The target is a LysR family transcriptional regulator from Pseudomonadota.

Target sequence: MKMDPDWDLYRSFLAVLDEGSLSGAARALGLAQPTIGRHVDALEQALGLELFTRSQHGLAPTDAALELRPYAQSL

Starting nanobody sequence: EVQLVESGGGLVQTGGSLRLSCTASGSTSDLIGMGWYRQVPGTQYELVAGIFFEGTIYYEDSVKGRFTISRDNAKNTLYLQMNSLKPEDTGMYYCAGLRSRTLRFSWGQGTQVTVSS

In silico complex, binder last:
Amino acid sequence: MKMDPDWDLYRSFLAVLDEGSLSGAARALGLAQPTIGRHVDALEQALGLELFTRSQHGLAPTDAALELRPYAQSL
Amino acid sequence: EVQLVESGGGLVQTGGSLRLSCTASGSTSDLIGMGWYRQVPGTQYELVAGIFFEGTIYYEDSVKGRFTISRDNAKNTLYLQMNSLKPEDTGMYYCAGLRSRTLRFSWGQGTQVTVSS
Repeated sequence: MKMDPDWDLYRSFLAVLDEGSLSGAARALGLAQPTIGRHVDALEQALGLELFTRSQHGLAPTDAALELRPYAQSL
Repeated sequence: EVQLVESGGGLVQTGGSLRLSCTASGSTSDLIGMGWYRQVPGTQYELVAGIFFEGTIYYEDSVKGRFTISRDNAKNTLYLQMNSLKPEDTGMYYCAGLRSRTLRFSWGQGTQVTVSS
């Protein structure tokens, strides 16, 4: 019942942070781009926080994403 | 392990105030953030307010200006001051702590907030 984010979601999150795009993350992980998108959406839903914002220049991380990054890297 | 115990819920009239408290014990140095989530039974949990201990604070749009989250590090206690309460704020309020080693939540048992019209 209570939400609890899974390791897969954090893995996709890190790839998006590193690559700057869903498509770059999909290539890096060998997954379909819609799967990466669903993972990021599920992580944002589980945390209740936006982790990326969209701009005309692509995805930008939010302050929450930057707070999480070093901890996610240690998983 | 981290244990979280909430208190401060109750029944209050529209326009009233409540202060929720959540005391953390156990491996509290593992926490990187804490937050308050609420649920009306049968619905999804919603983050009401959260704090990362390095400084970032979040509020859900419907509570901005009415609710204030704060933390007393010495007591390992998270607070939610809830002012100008509305019936739509009714729900079970849960304290959650985000653990650094797993990035998974520890959850409290919840405290009921009921706002009557």

Every structure and change in binding described here is a computer prediction, with nothing measured at the bench.

Round 1 begins in the binder's CDR2 loop, where T56 rests against the target's E67 and hydrogen bonds to it. Does T56F make a better binder, a worse one, or an equivalent one?

Prediction: A better binder. F56 gives up the hydrogen bond but spreads across target residues L49, D63, A64 and E67, while several contacts shift elsewhere. The broader packing probably outweighs the lost bond. T56F enters the parent sequence, the best design so far, on which each new substitution is made.

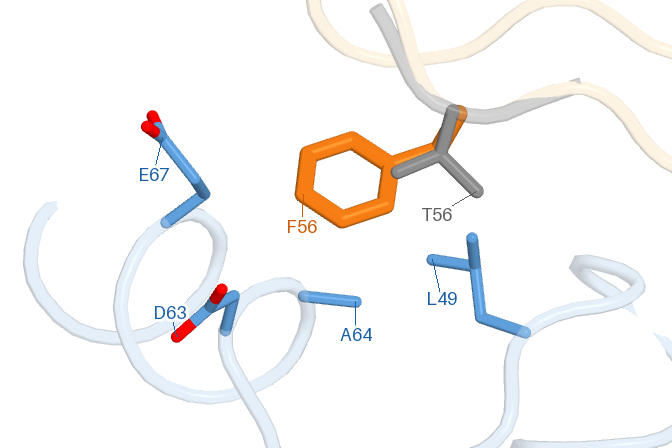
T56F beside target residues L49, D63, A64 and E67, with the old side chain gray, the new one orange and the target's residues blue. The close-ups each come from a single predicted structure, whose polar contacts are dashed; the text goes by what most predictions agree on, which may be fewer bonds.

Round 2 enlarges that ring, which covers the target's L49, D63, A64 and E67. Would F56W be a step backward?

Prediction: Yes, binding worsens. W56 reaches only L49 and A64, suggesting that the double ring fits this patch less well. F56 stays.

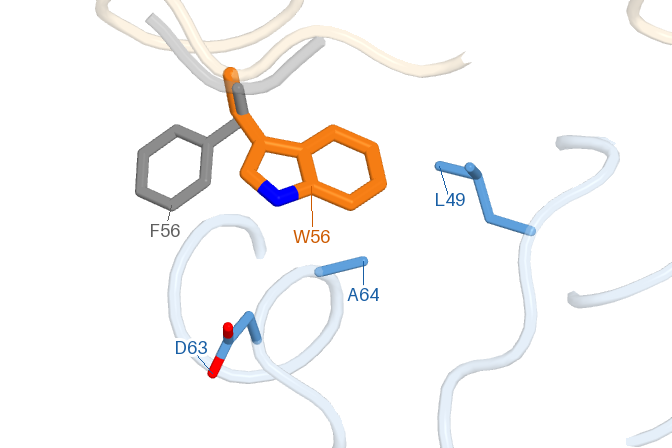
F56W with target residues L49, D63 and A64.

Round 3 moves to CDR3, where R104 only grazes the target's D4. Does R104F affect how the nanobody binds?

Prediction: It seems to, and binding weakens sharply. The variant cannot be placed reliably on the target, so there are no new contacts to interpret. R104 forms a salt bridge with D4 in the starting design, and its charge may matter more than the light touch suggests. The arginine is kept.

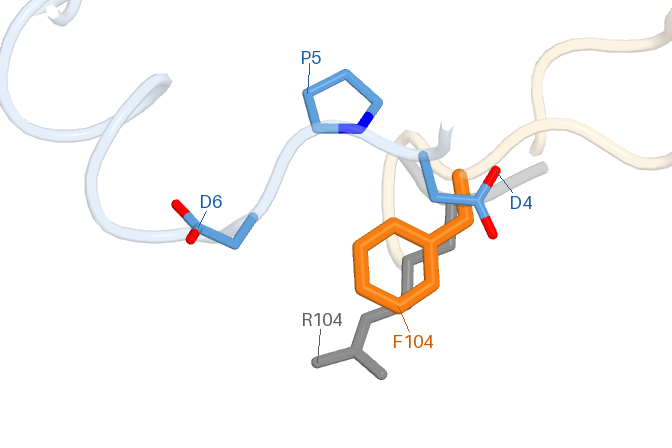
R104F with target residues D4, P5 and D6.

Round 4 takes up G55 in CDR2, which has no lasting contact with the target. Is binding enhanced by G55R?

Prediction: Yes, enhanced. R55 forms a salt bridge with the target's E67, though the binder's W107 loses touch with target K2. Pairing a positive side chain with that acidic helix residue is the likely gain. G55R joins the parent sequence.

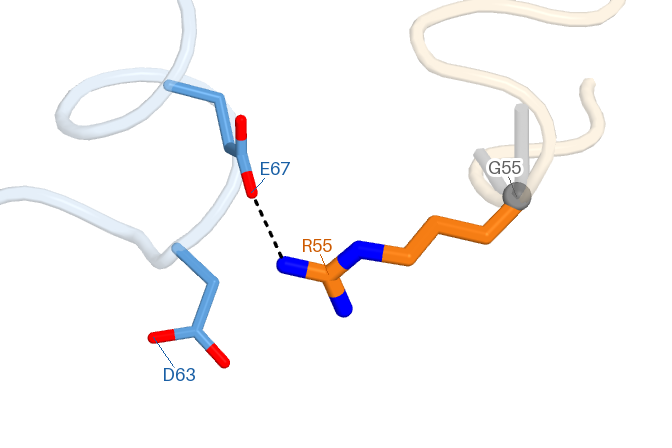
G55R near the target's D63 and E67.

Round 5 exchanges R55, now paired with the target's E67, for a neutral polar residue. Is the R55N binder better, worse, or equivalent?

Prediction: Much worse. N55 finds no stable partner, and the binder's F52 and F56 lose contact with target L47 and E67, respectively. Asparagine, like glycine, lacks arginine's charge and reach, which supports the salt bridge explanation. R55 remains.

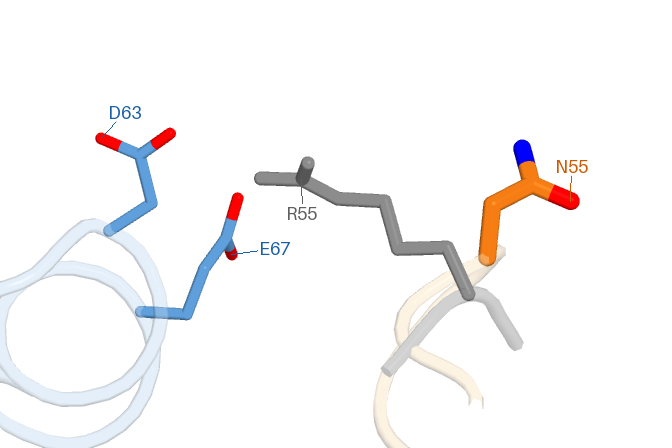
R55N near the target's D63 and E67.

Round 6 turns to F52 in CDR2, which lies against the target's L47 and L49. Would F52Y set this binder back?

Prediction: No, it is more like standing still. Y52 keeps both contacts and hydrogen bonds to the backbone of target L47. Meanwhile, the binder's F56 and F105 come away from target L49 and D4, respectively, perhaps cancelling the gain. The parent sequence is unchanged.

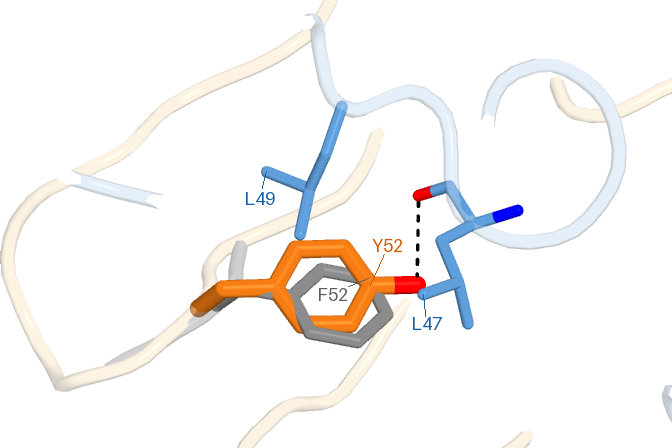
F52Y with target residues L47 and L49.

Round 7 replaces the same phenylalanine, on target L47 and L49, with a branched aliphatic residue. Does F52I make a difference to binding?

Prediction: Apparently so, as binding improves. I52 touches the same two leucines, and the binder's F56 loses contact with target E67. These contacts don't explain the gain, though an aliphatic side chain may settle against the leucines more easily than a ring. F52I is carried forward.

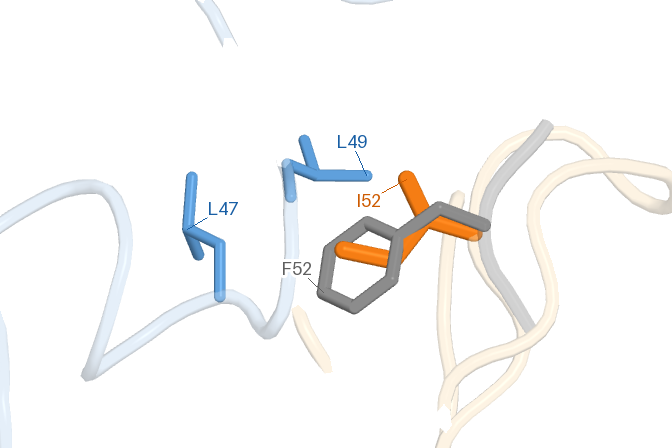
F52I with target residues L47 and L49.

Round 8 concerns Y58 in CDR2, which sits against G48 in a target loop. Does Y58M strengthen binding?

Prediction: No, binding is diminished. M58 still touches G48. Glycine leaves the backbone exposed, and a flat ring plausibly covers it better than a flexible chain does. Y58 is retained.

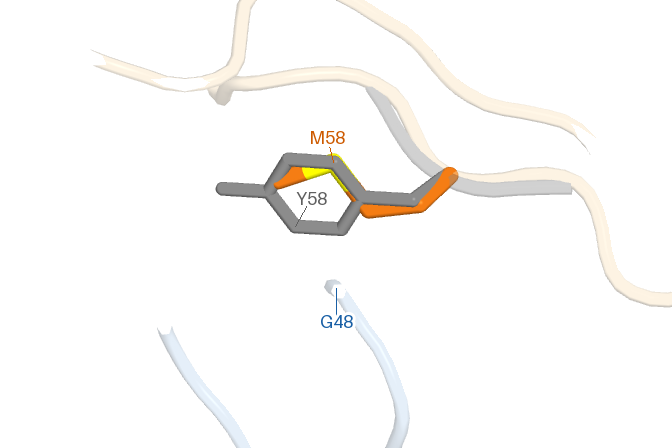
Y58M beside the target's G48.

Round 9 revisits the binder's F56, now resting on target L49, D63 and A64. How does F56Y compare: better, worse, or equivalent?

Prediction: Equivalent. Y56 holds those contacts and also reaches target E67, forming a hydrogen bond. The single ring seems to be what counts, while the new bond may only repay the cost of displacing water. The parent sequence keeps F56.

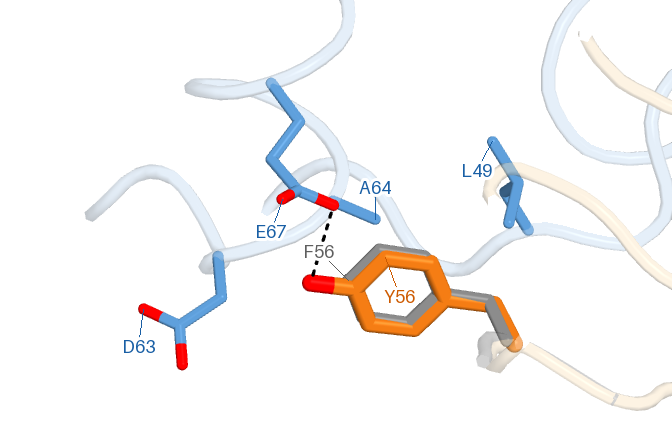
F56Y with target residues L49, D63, A64 and E67.

Round 10 changes L98 in CDR3, which leans on the target's L47. Would L98F be a step backward?

Prediction: Yes, binding worsens. F98 touches target L68 as well as L47, so the contacts alone don't account for the decline. The rigid ring may fit awkwardly in this space. L98 stays.

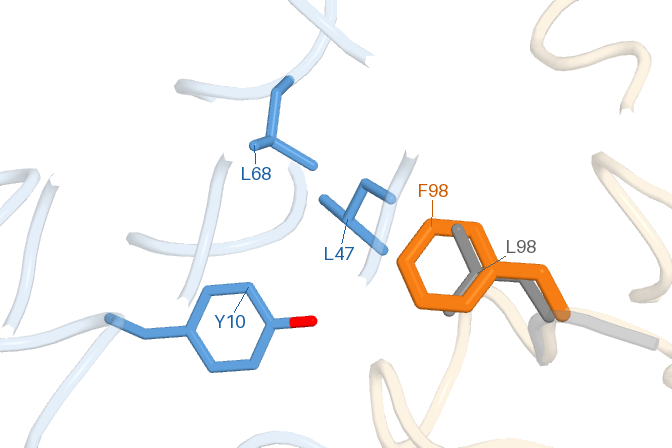
L98F with target residues Y10, L47 and L68.

Round 11 involves L103 in CDR3, nestled among the target's Y10, L68, Y71, A72 and L75, with its backbone hydrogen bonded to Y10. Does L103F affect binding?

Prediction: It seems to, with binding far weaker. F103 touches the same residues, but the backbone bond disappears. The binder also loses L98's contact with target L47 and W107's hydrogen bond to target D4. The ring is probably too bulky here and nudges the loop out of place, and the substitution is dropped.

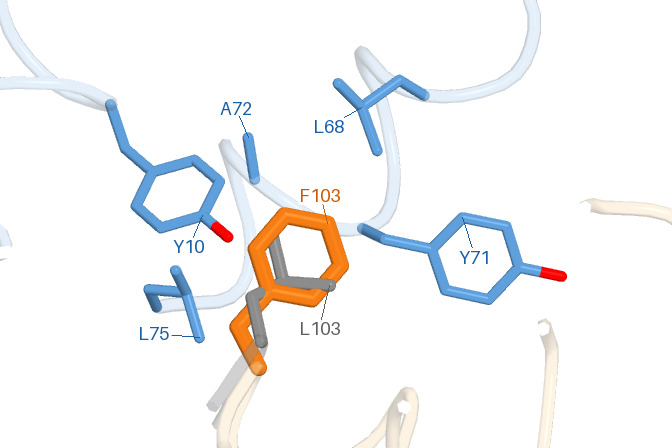
L103F among target residues Y10, L68, Y71, A72 and L75.

Round 12 stays in CDR3, where S100 touches the target's Y71. Is binding enhanced by S100I?

Prediction: No, diminished. I100 meets Y71 and nothing new. The contacts offer no clear cause, but a bulky, branched side chain may suit the loop's shape less well than serine, which is kept.

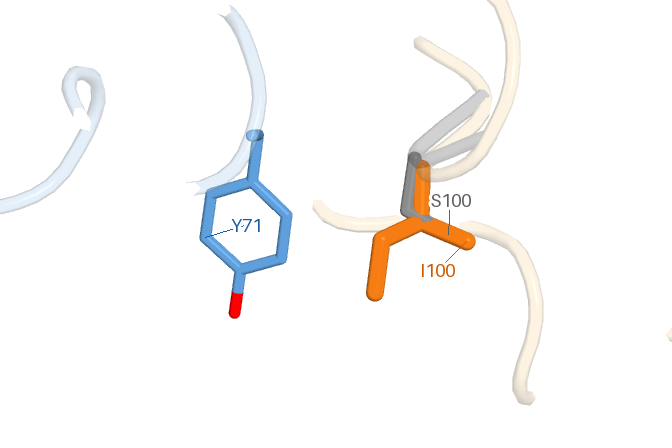
S100I beside the target's Y71.

Round 13 adds a hydroxyl to F105, a CDR3 residue lying on the target's D4 and P5. Does F105Y give a better, worse, or equivalent binder?

Prediction: An equivalent one. Y105 keeps that packing, bonds through its own backbone to D4, and adds a hydrogen bond to the backbone of target A46. These bonds may simply replace ones made with water. F105 remains.

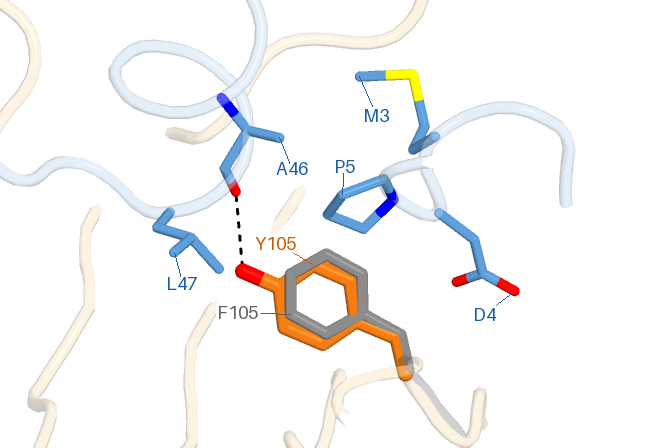
F105Y with target residues M3, D4, P5, A46 and L47.

Round 14 makes the same exchange at F53 in CDR2, which sits against E67, L68 and Y71 on a target helix. Would F53Y cost this binder ground?

Prediction: Yes, binding worsens greatly. Y53 hydrogen bonds to the backbone of E67 and still touches Y71, but it loses L68, and the binder's W107 loses its bond to target D4. Accommodating the hydroxyl probably pulls the ring off its hydrophobic seat. F53 is retained.

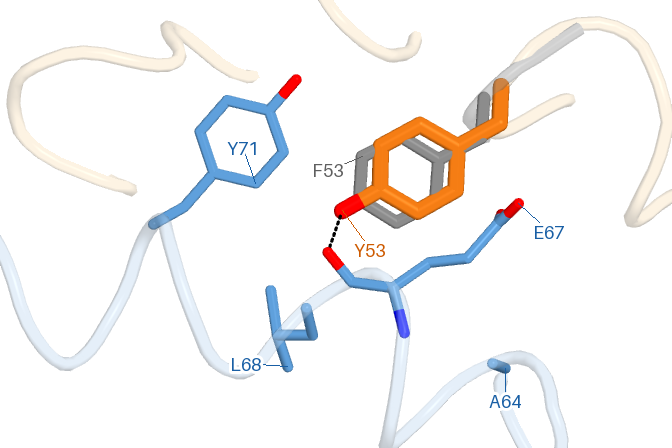
F53Y with target residues A64, E67, L68 and Y71.

Round 15 returns to the binder's L103, bonded to target Y10 and surrounded by that residue, L68, Y71, A72 and L75. Does L103M change how well the nanobody binds?

Prediction: It doesn't appear to. M103 loses L68 and A72 but preserves the other contacts and the backbone bond, while the binder's F56 regains target E67. Methionine's flexibility may let the loop stay seated where phenylalanine does not. The parent sequence keeps L103.

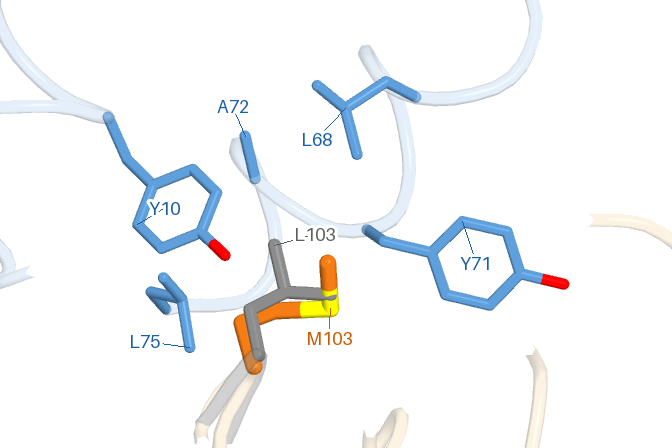
L103M among target residues Y10, L68, Y71, A72 and L75.

Round 16 swaps the binder's I52, in contact with target L47 and L49, for an unbranched residue. Does I52M enhance binding?

Prediction: No, it is essentially unaltered. M52 touches only L49 yet keeps pace with isoleucine, consistent with a preference here for aliphatic chains over rings. I52 stays.

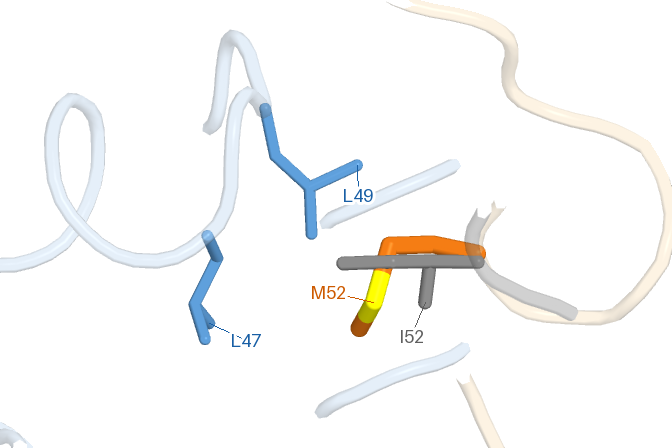
I52M with target residues L47 and L49.

Round 17 removes the hydroxyl from the binder's Y58, which covers target G48. Is Y58F better, worse, or equivalent?

Prediction: Equivalent. F58 covers G48 too. Taken with the decline for methionine, this suggests that the ring matters and the hydroxyl is dispensable. Y58 remains in the parent sequence.

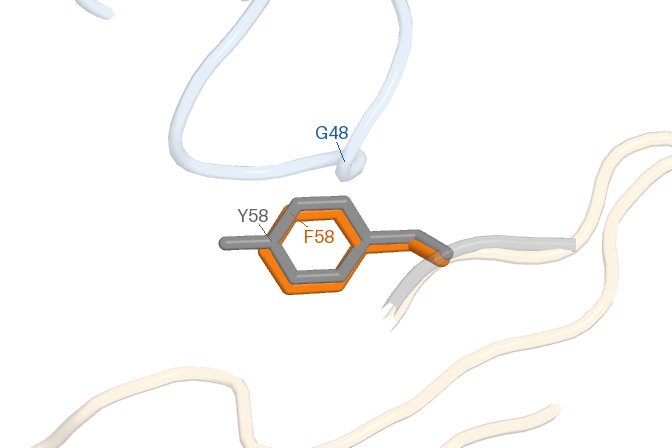
Y58F beside the target's G48.

Round 18 shortens E54, a CDR2 residue with no consistent partner on the target. Would E54D be a step backward?

Prediction: No, more like standing still. D54 also stays clear of the target and carries the same charge, so the interface probably sees little difference. E54 is kept.

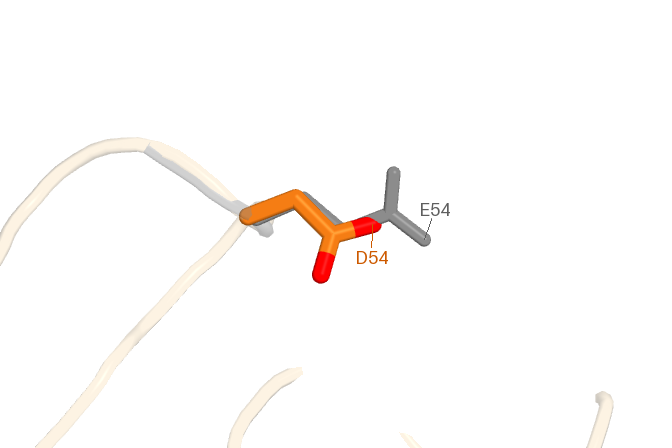
E54D, with no target residue near enough to be drawn.

The best design overall combines T56F, G55R and F52I. It is predicted to bind far better than the starting nanobody, and its interface is modelled with confidence.

Final sequence: EVQLVESGGGLVQTGGSLRLSCTASGSTSDLIGMGWYRQVPGTQYELVAGIIFERFIYYEDSVKGRFTISRDNAKNTLYLQMNSLKPEDTGMYYCAGLRSRTLRFSWGQGTQVTVSS

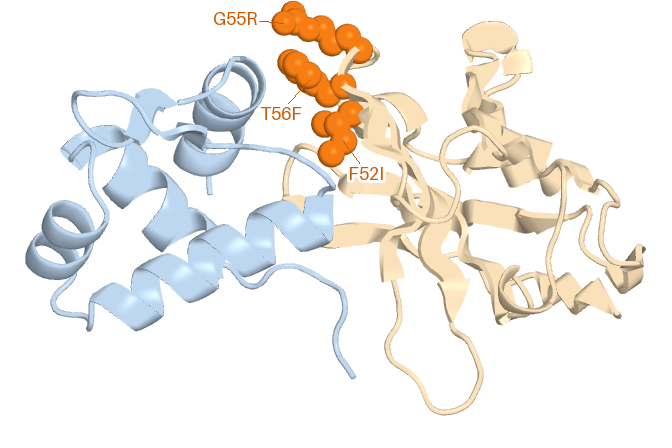
The final complex, with the target pale blue, the binder pale orange and the side chains changed by F52I, G55R and T56F as orange spheres.

So what does this target want from a binder? In CDR2, the predictions favor closely fitted hydrophobic packing beside a complementary charge. That means isoleucine or methionine at 52 by the target's L47 and L49, phenylalanine at 53 against target L68 and Y71, and arginine at 55 to pair with target E67. Either phenylalanine or tyrosine serves at 56, over target L49, D63 and A64, and at 58, over target G48.

In CDR3, they favor leucine at 98, a small serine at 100, and leucine or methionine at 103 with its backbone bond to target Y10 intact. Arginine at 104 complements target D4, and phenylalanine or tyrosine at 105 covers target D4 and P5. The binder's I32, Y37, Y45 and W107 also meet the target, but their preferences are untested.

The changes to avoid most are those with the largest predicted losses: giving up the arginine at 55 or 104, placing a ring at 103, or adding a hydroxyl at 53. Tryptophan at 56, methionine at 58 and extra bulk at 98 or 100 also weaken modelled binding. None of the phenylalanine-to-tyrosine substitutions improves the prediction, although each adds hydrogen bonding, so on this surface shape and charge appear to be the better guides.